# Reading a minibinder interface on a response regulator

The target is a response regulator transcription factor from Spirosomataceae, possibly a single domain of it: MKKIKIIISDDHPLFLKGLKDTLLEEVDFEVIDIANNGQEALEKIENLQPDVVTLDLDMPILNGIEVAKILLKKPQHPKLIILSMHKDTDIIRAAMALGIHGYVFKDDAVNDLVNAIRTVYDGRKYISTDDKNNQFLSSFNTDILVELTKMEKLILKEIALQKTTRQIADEHFISSKTVENHRANICRKLNLTGNNSLLKFAIKVSESIKRV

The starting design is a 93-residue helical minibinder: SNKIMQLFDLGIELQDVGYDADLGNVPPNEAFERQKAILRRMGDTVRQIPQFSKKQKRTLLRKLRDFLVYVREWKERRLAELAEEEEEEEEGQ

Predicted starting complex, target first:
Amino acid sequence: MKKIKIIISDDHPLFLKGLKDTLLEEVDFEVIDIANNGQEALEKIENLQPDVVTLDLDMPILNGIEVAKILLKKPQHPKLIILSMHKDTDIIRAAMALGIHGYVFKDDAVNDLVNAIRTVYDGRKYISTDDKNNQFLSSFNTDILVELTKMEKLILKEIALQKTTRQIADEHFISSKTVENHRANICRKLNLTGNNSLLKFAIKVSESIKRV
Amino acid sequence: SNKIMQLFDLGIELQDVGYDADLGNVPPNEAFERQKAILRRMGDTVRQIPQFSKKQKRTLLRKLRDFLVYVREWKERRLAELAEEEEEEEEGQ
Repeated sequence: MKKIKIIISDDHPLFLKGLKDTLLEEVDFEVIDIANNGQEALEKIENLQPDVVTLDLDMPILNGIEVAKILLKKPQHPKLIILSMHKDTDIIRAAMALGIHGYVFKDDAVNDLVNAIRTVYDGRKYISTDDKNNQFLSSFNTDILVELTKMEKLILKEIALQKTTRQIADEHFISSKTVENHRANICRKLNLTGNNSLLKFAIKVSESIKRV
Repeated sequence: SNKIMQLFDLGIELQDVGYDADLGNVPPNEAFERQKAILRRMGDTVRQIPQFSKKQKRTLLRKLRDFLVYVREWKERRLAELAEEEEEEEEGQ
């Protein structure tokens, strides 16, 4: 199973520990290192080549914006998420104009960062907001899938993680035939035909089925 | 199906326009016209999906209408803010 390789950076040890614990609840995430300042972050990013990096805006030595500017000049760089207490539109606009992929408010990070990481990993932008924009999309997408059973949503999530029918069956203590019946029901409910359509759909909608 | 996938794609497009409007990258009136067009396309797509129950369609269409009201109100507030900012600059001269 392919994992999203993540480095998190912040100069507050308890906040880092809380974020790490939250991210490790996701079976497809791997927190490959942490950093306590901007220079350490740059060095570890260079050495470990993560997929996604979180950057605290107010880190010592090099702040999060300074680190981002250096990384974004390179032809190959990770997806970058700023973590910040600053909710000012001007600050967010300036960060996104540099080419940063995500901006997450630190006081929302436990609830938002998993979705932000998946979003930027997929090549989209993520911005924490207090407005209804993100709330609408999350609620609407949930209702698109409302006719799927709890087990069917779970199996979609496992398919998005590219698990085999046997792996899914073993992990959920059901037969491979039962898993195949669930797959057939999902395809029927969502009008999916062809060999690749279920996998493509599962990957597309994985952020909408975050919890089972 | 392709139409259900299209709803997810349209939602992403709508979200991106919302971000650009929030950040001031697109004028409020232009952002609203884009959002309205996307929401209309989403509504048309919802109506065309036979797999959706009558209750599911009703819920989705209501959410689209409610969000259209929200984005219209947001546009009007943003235009009023910009007008106030312009008056303050003129008075400061």

The site is largely helical. Binder helix 1 runs from target Leu190, Phe201 and Lys204, past Leu137, to the loop carrying Arg124 and Ile127. Binder helix 3 lies along target residues 132 to 146, including Phe136, Phe140 and Asp143.

All structures and binding changes here are a computational model's predictions, not experimental observations. Each mutant of the binder is compared with the baseline, the best design up to that point.

## Phe8→Asn, Gln15→Met, Leu23→Phe and Leu60→Gln

How does the binder respond to these mutations in helices 1 and 3?

Prediction: The mutant is expected to bind far more weakly. The model cannot place it reliably, so its contacts are unknown. Binder Phe8 lies against target Ile144, Phe201 and Val205, and Leu60 against target Phe140. Polar amides may suit these oily surfaces poorly, though no single mutation can be blamed.

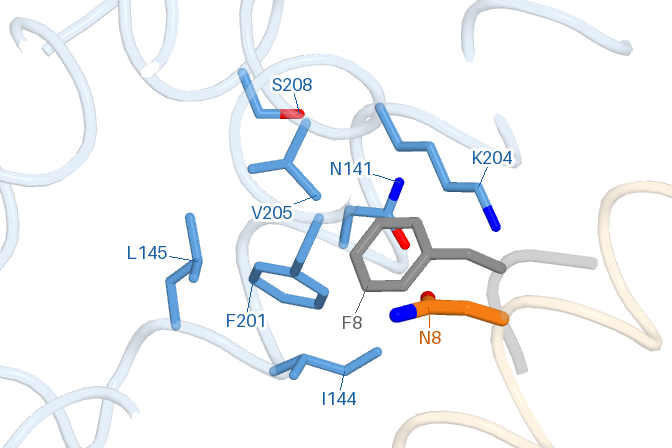
Phe8→Asn near target Ile144, Phe201 and Val205, with the old side chain gray, the new one orange and target residues blue. Throughout, dashed lines are the polar contacts of just the one model drawn; some don't hold up in repeat predictions, and the text doesn't count them.

## Tyr19→Val, Asp20→Lys, Gln56→Trp and Lys63→Tyr

What follows from this set, which includes a charge reversal?

Prediction: It is expected to reduce affinity sharply. Binder Asp20 and Lys63 form salt bridges with target Lys125 and Asp143. Lys20 finds no stable partner, and Tyr63 substitutes a neutral hydrogen bond to Asp143. Val19 still touches target Ile127 but lacks the tyrosine's hydrogen bonds, while Trp56 loses the bond to the target's Ile144 backbone. The lost charge pairing plausibly contributes.

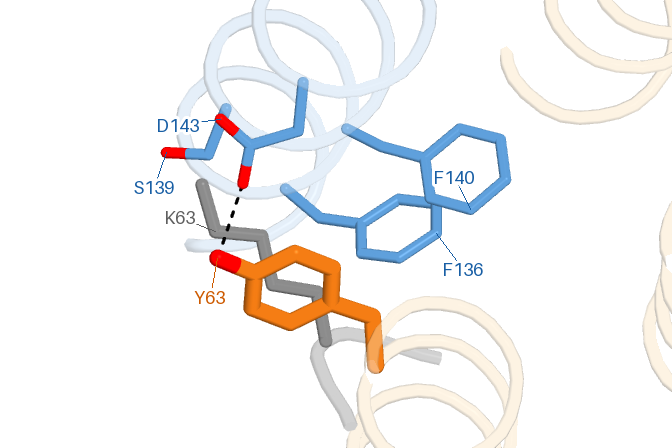
Lys63→Tyr beside target Ser139, Phe140 and Asp143.

## Thr59→Arg

Does an arginine at this helix 3 position change anything?

Prediction: It is predicted to be tolerated, with affinity about the same, and is not adopted. Binder Thr59 only grazes target Asp143, and Arg59 only grazes Asp143 and Val146. An opposite charge nearby does not guarantee a salt bridge.

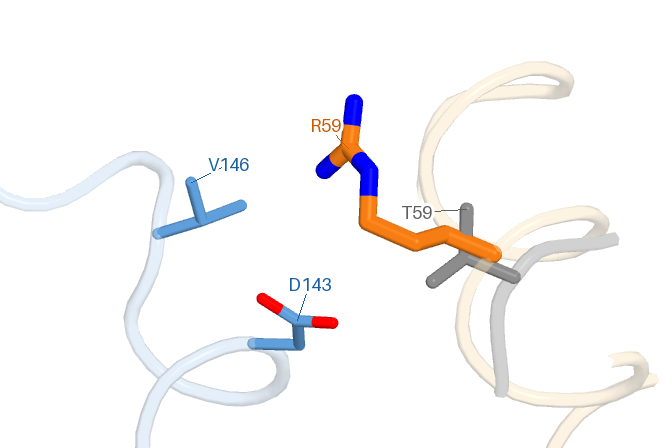
Thr59→Arg near target Asp143 and Val146.

## Ile12→Val, Asp22→Ile, Leu60→His and Tyr70→Arg

How do two branched side chains, a histidine and an arginine fare together?

Prediction: The combination is expected to reduce affinity. Binder Ile22 removes an acid that sits near target Asp131, and Val12 still touches target Arg124. However, His60 leaves target Phe140, and Arg70 trades contact with target Lys132 for a hydrogen bond to the Asp131 backbone. A useful mutation could be hidden among costly ones.

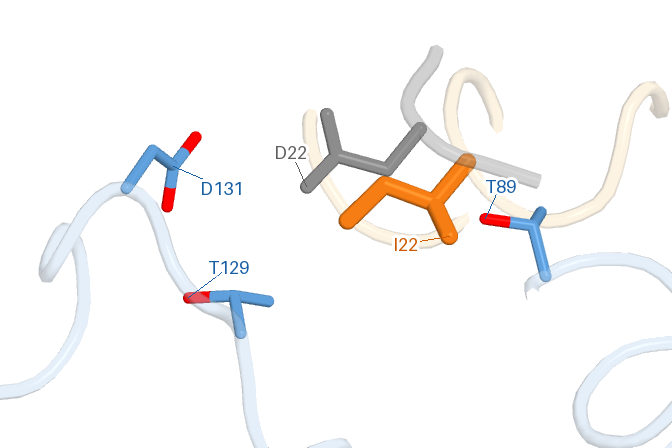
Asp22→Ile with target Thr89, Thr129 and Asp131.

## Ile12→Phe

What does an aromatic ring do at this point in helix 1?

Prediction: The mutant is predicted to bind more tightly and becomes the baseline. Binder Ile12 touches only target Arg124, whereas Phe12 also reaches Leu137 and Lys204. Arginine and lysine have long hydrocarbon stems, so the ring probably fills space between these and the leucine.

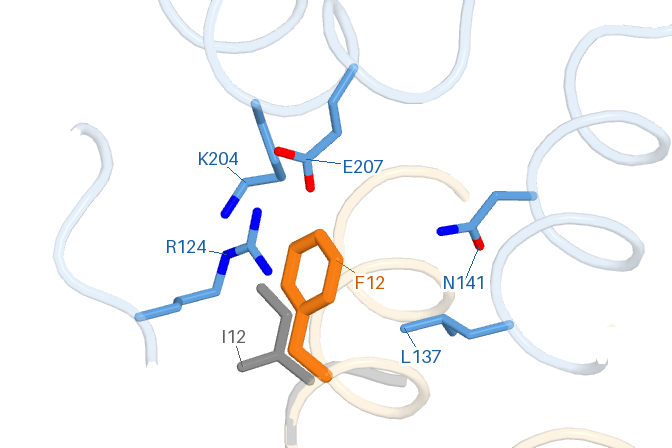
Ile12→Phe among target Arg124, Leu137 and Lys204.

## Asn2→Ser, Phe8→Val, Tyr19→Thr and Asp22→Ile

What happens when three side chains shrink and an acid is removed?

Prediction: This set is expected to enhance affinity, and all four mutations join Phe12 in the baseline. Binder Ile22 rests against target Ile127 and Thr129, and its backbone hydrogen-bonds to target Arg93. The like-charge pairing with target Asp131 is gone.

Binder Val8 keeps target Phe201 and Val205 but gives up Ile144, which binder Ile4 now reaches. Thr19 stays on target Ile127 and hydrogen-bonds to Asn133, while Ser2 loses the asparagine's bonds to the target backbone. The credit belongs to the set as a whole.

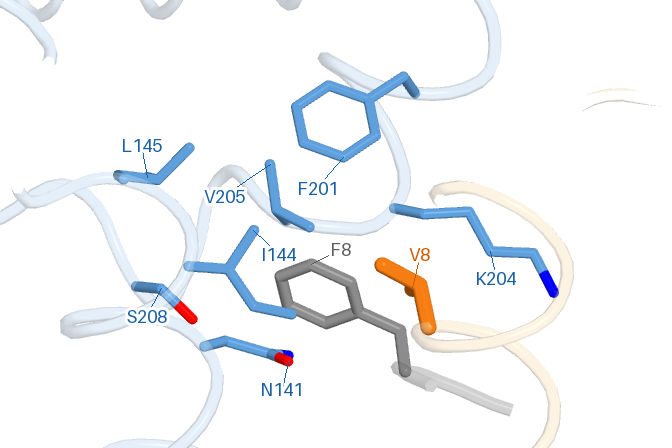
Phe8→Val near target Ile144, Phe201, Lys204 and Val205.

## Leu7→Ser, Phe12→Tyr, Leu14→Tyr and Arg78→Asp

What is the effect of three new hydroxyl groups and a switch of charge?

Prediction: The mutant is predicted to bind much more weakly. Binder Ser7 loses target Ile144, Tyr12 loses target Arg124 and Leu137, and Tyr14 leaves target Phe136. The tyrosines hydrogen-bond to the target's Lys204 backbone and Asn133, and Asp78 ends a like-charge approach to target Arg93. These gains apparently cannot repay the lost nonpolar contact.

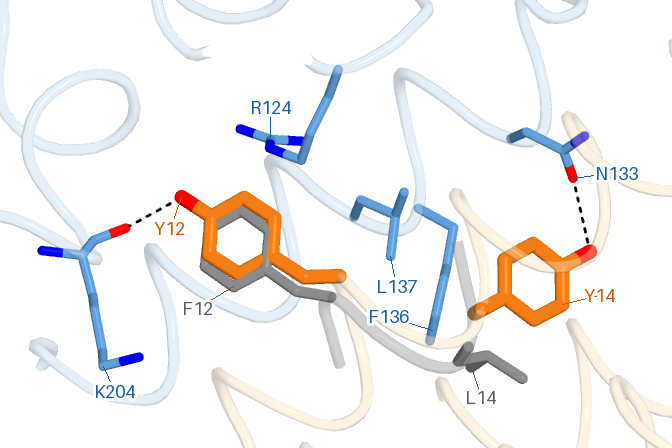
Phe12→Tyr and Leu14→Tyr with target Arg124, Asn133, Phe136, Leu137 and Lys204.

## Tyr70→Arg

How does this helix 3 mutation behave on its own?

Prediction: A large drop in affinity is expected. Binder Tyr70 lies against target Asp131 and Lys132 and hydrogen-bonds to the Lys132 backbone. Arg70 turns to target Gln135 instead, and binder Gln15 loses its hold on target Asn133 and Leu137. The tyrosine may help seat both helices.

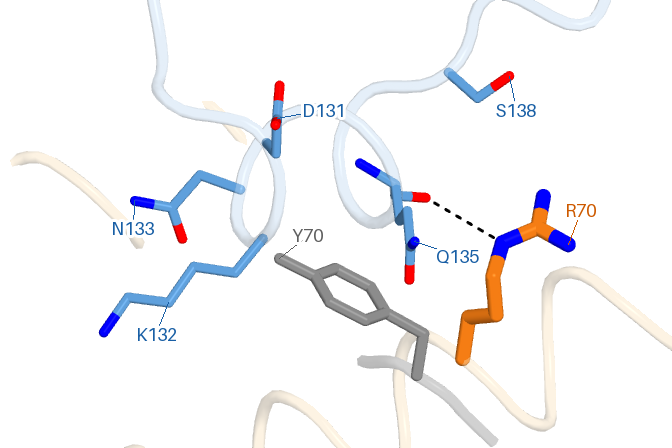
Tyr70→Arg near target Asp131, Lys132 and Gln135.

## Ile22→Glu

What does a glutamate bring to this position in helix 1?

Prediction: It is predicted to be damaging. Binder Glu22 keeps the isoleucine's links to target Arg93 and Ile127 and hydrogen-bonds to Thr129, but binder Asp16 loses its salt bridge with target Arg124. With target Asp130 and Asp131 nearby, an uncharged side chain probably fits better, consistent with the earlier replacement of Asp22.

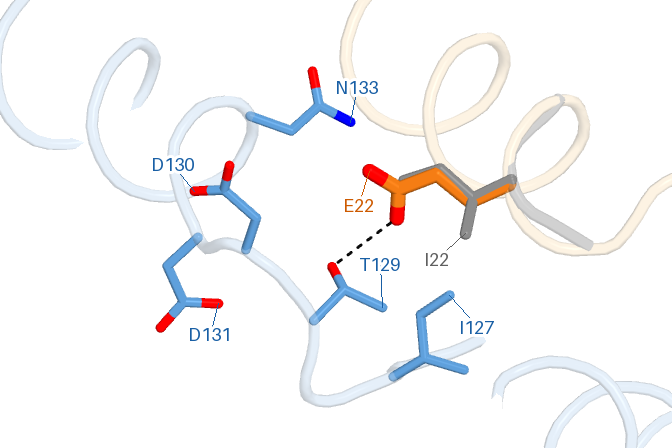
Ile22→Glu beside target Ile127, Thr129, Asp130 and Asp131.

## Leu60→Tyr

How does tyrosine compare with leucine here in helix 3?

Prediction: Weaker binding is expected. Like the leucine, binder Tyr60 touches target Phe140 and Asp143, and it adds a hydrogen bond to the Asp143 backbone. Binder Gln56 loses its own bond to that backbone, however, so the larger ring may simply displace an existing interaction.

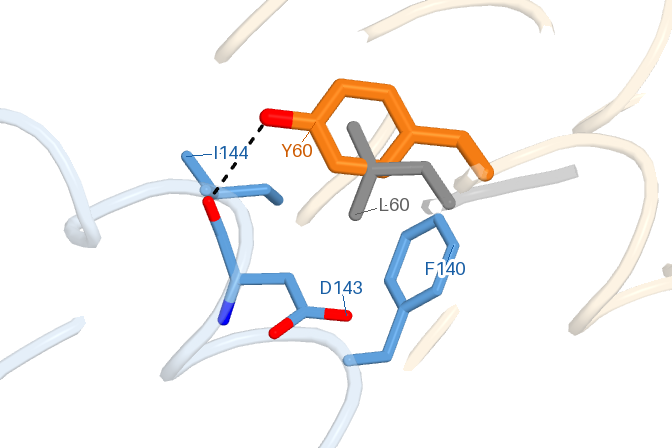
Leu60→Tyr with target Phe140, Asp143 and Ile144.

## Ser2→Gly, Leu7→Ile, Leu60→Asp and Phe67→Tyr

What comes of pairing three modest substitutions with a new acid?

Prediction: The set is predicted to be severely damaging. Binder Asp60 places a negative charge beside target Asp143 and hydrophobic Phe140, a likely penalty. Tyr67 gains a hydrogen bond to target Asn133 but loses Lys132. Ile7 keeps the leucine's partners, and position 2 remains at the fringe.

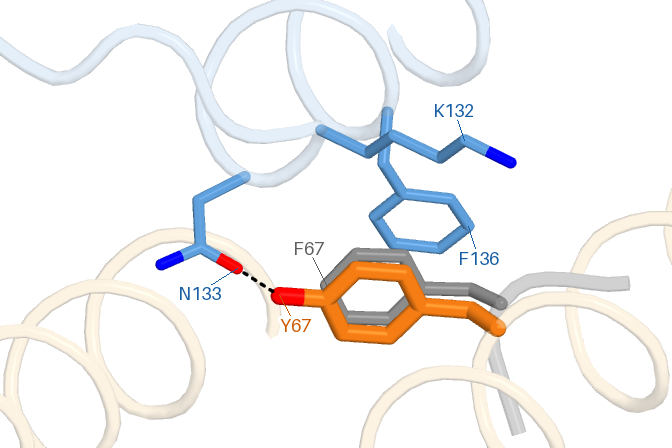
Phe67→Tyr near target Lys132, Asn133 and Phe136.

## Leu7→Ile, Val8→Pro, Phe12→Asp and Leu14→His

What happens when all four mutations fall in helix 1?

Prediction: Affinity is expected to fall steeply, and no dependable bound structure emerges. Proline lacks the backbone hydrogen a helix needs, so binder Pro8 may distort helix 1. Asp12 and His14 also put polar groups where nonpolar ones meet target Leu137 and Phe136. These possible causes cannot be separated.

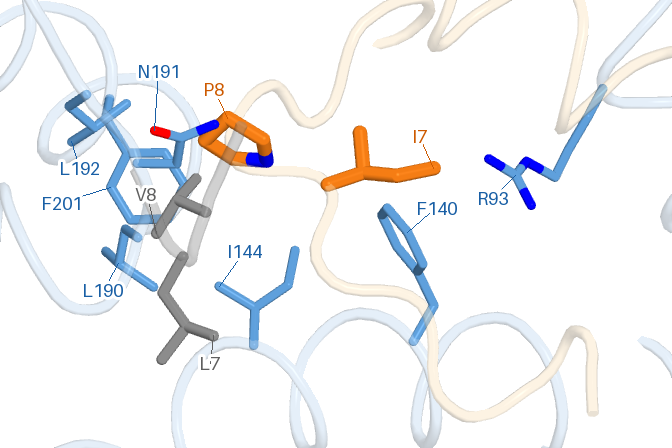
Val8→Pro and Leu7→Ile with target Phe140, Ile144, Leu190 and Phe201.

## Leu64→Tyr

Does a ring at this helix 3 position alter binding?

Prediction: The mutant is predicted to bind far more weakly. Binder Leu64 touches target Phe140, while Tyr64 touches both Phe140 and Phe136, and binder Met42 also gains Phe136. The contacts do not explain the loss. Crowding or a buried hydroxyl is possible, but uncertain.

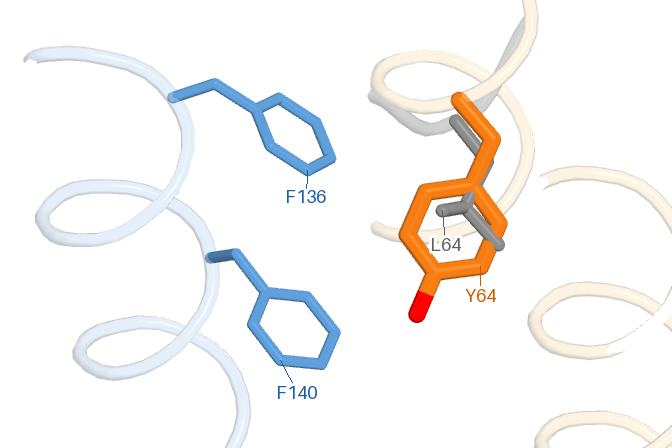
Leu64→Tyr beside target Phe136 and Phe140.

## Phe67→Trp

What results from exchanging one aromatic side chain for another?

Prediction: The exchange is expected to reduce affinity. Binder Trp67 meets the same target residues as the phenylalanine: Lys132, Asn133 and Phe136. The contacts offer no explanation, though the smaller ring may fit this surface more closely.

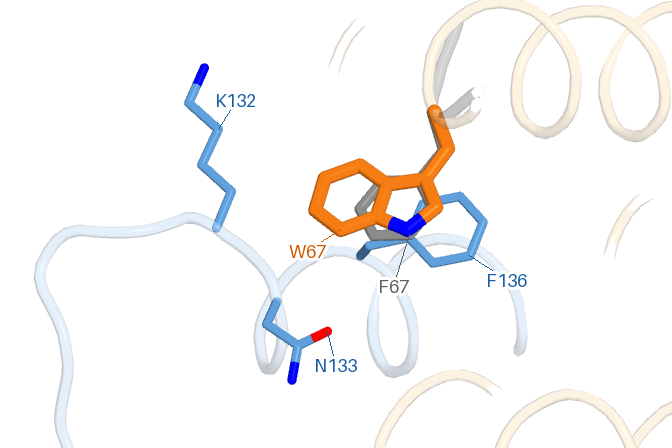
Phe67→Trp with target Lys132, Asn133 and Phe136.

## Gly18→Leu, Leu23→His, Gln51→Tyr and Leu64→Met

How does a set spread over two helices and a loop fare?

Prediction: It is predicted to weaken binding. Binder His23 leaves target Met96 and hydrogen-bonds to the backbone of Lys125 and Ile127. Leu18 settles against target Asn133, Tyr51 shifts from target Lys189 to Leu190, and Met64 keeps target Phe140. Meanwhile binder Phe12 and Gln15 both lose target Arg124, suggesting that the new contacts come at the expense of those midway along helix 1.

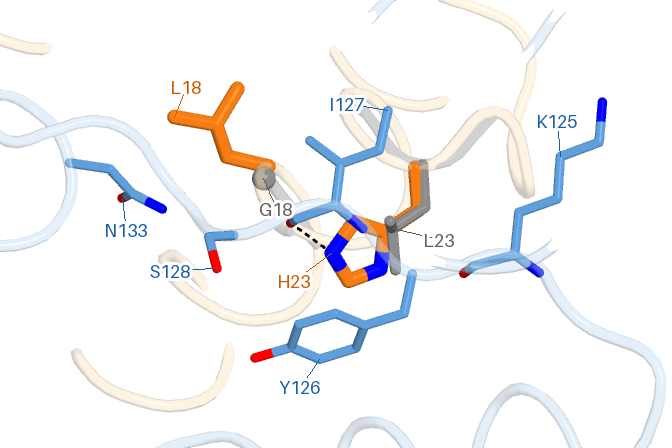
Leu23→His and Gly18→Leu near target Lys125, Ile127 and Asn133, with the old binder overlaid on the new pose.

## Ile4→Lys, Leu23→Gly, Gln51→Ser and Tyr70→Trp

What is the net effect of a new charge, two smaller residues and a larger ring?

Prediction: Lower affinity is expected. Binder Lys4 forms a salt bridge with target Glu147 but gives up Ile144, Leu192 and Phe201. Gly23 and Ser51 only brush the target, and Trp70 lacks the tyrosine's hydrogen bond to target Lys132. The salt bridge seems insufficient to offset these combined losses.

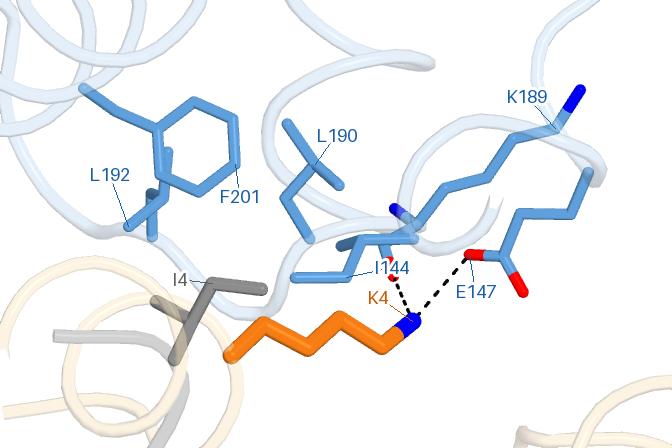
Ile4→Lys among target Ile144, Glu147, Leu192 and Phe201.

## The best design and what the target favors

The best design carries Asn2→Ser, Phe8→Val, Ile12→Phe, Tyr19→Thr and Asp22→Ile. It is predicted to bind far more tightly than the starting design, with a confidently modelled interface.

Its sequence is: SSKIMQLVDLGFELQDVGTDAILGNVPPNEAFERQKAILRRMGDTVRQIPQFSKKQKRTLLRKLRDFLVYVREWKERRLAELAEEEEEEEEGQ

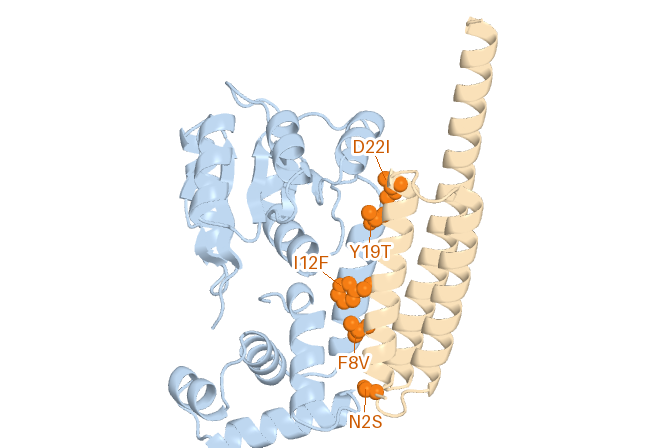
The whole final complex, with the target pale blue, the binder pale orange and side chains that differ from the start as orange spheres.

The predictions favor a nonpolar face on binder helix 1. Ile4, Leu7 and Val8 cover the target patch around Ile144 and Phe201, and Leu14 meets target Phe136. The clearest preferences on this helix are phenylalanine at 12, spanning target Arg124, Leu137 and Lys204, and isoleucine over glutamate at 22.

On helix 3, the predictions favor leucines at 60 and 64 against target Phe140, phenylalanine at 67 against Phe136, and tyrosine at 70 against Lys132. Larger rings at 60, 64 and 67, and arginine at 70, are each expected to reduce affinity.

Around this core, binder Asp9, Asp16, Asp20 and Lys63 pair with target Lys204, Arg124, Lys125 and Asp143, although none is tested alone. The predictions argue against acids near target Asp131 or Asp143 and, less directly, against proline in helix 1. They also disfavor trading a well-fitted nonpolar side chain for an extra hydrogen bond.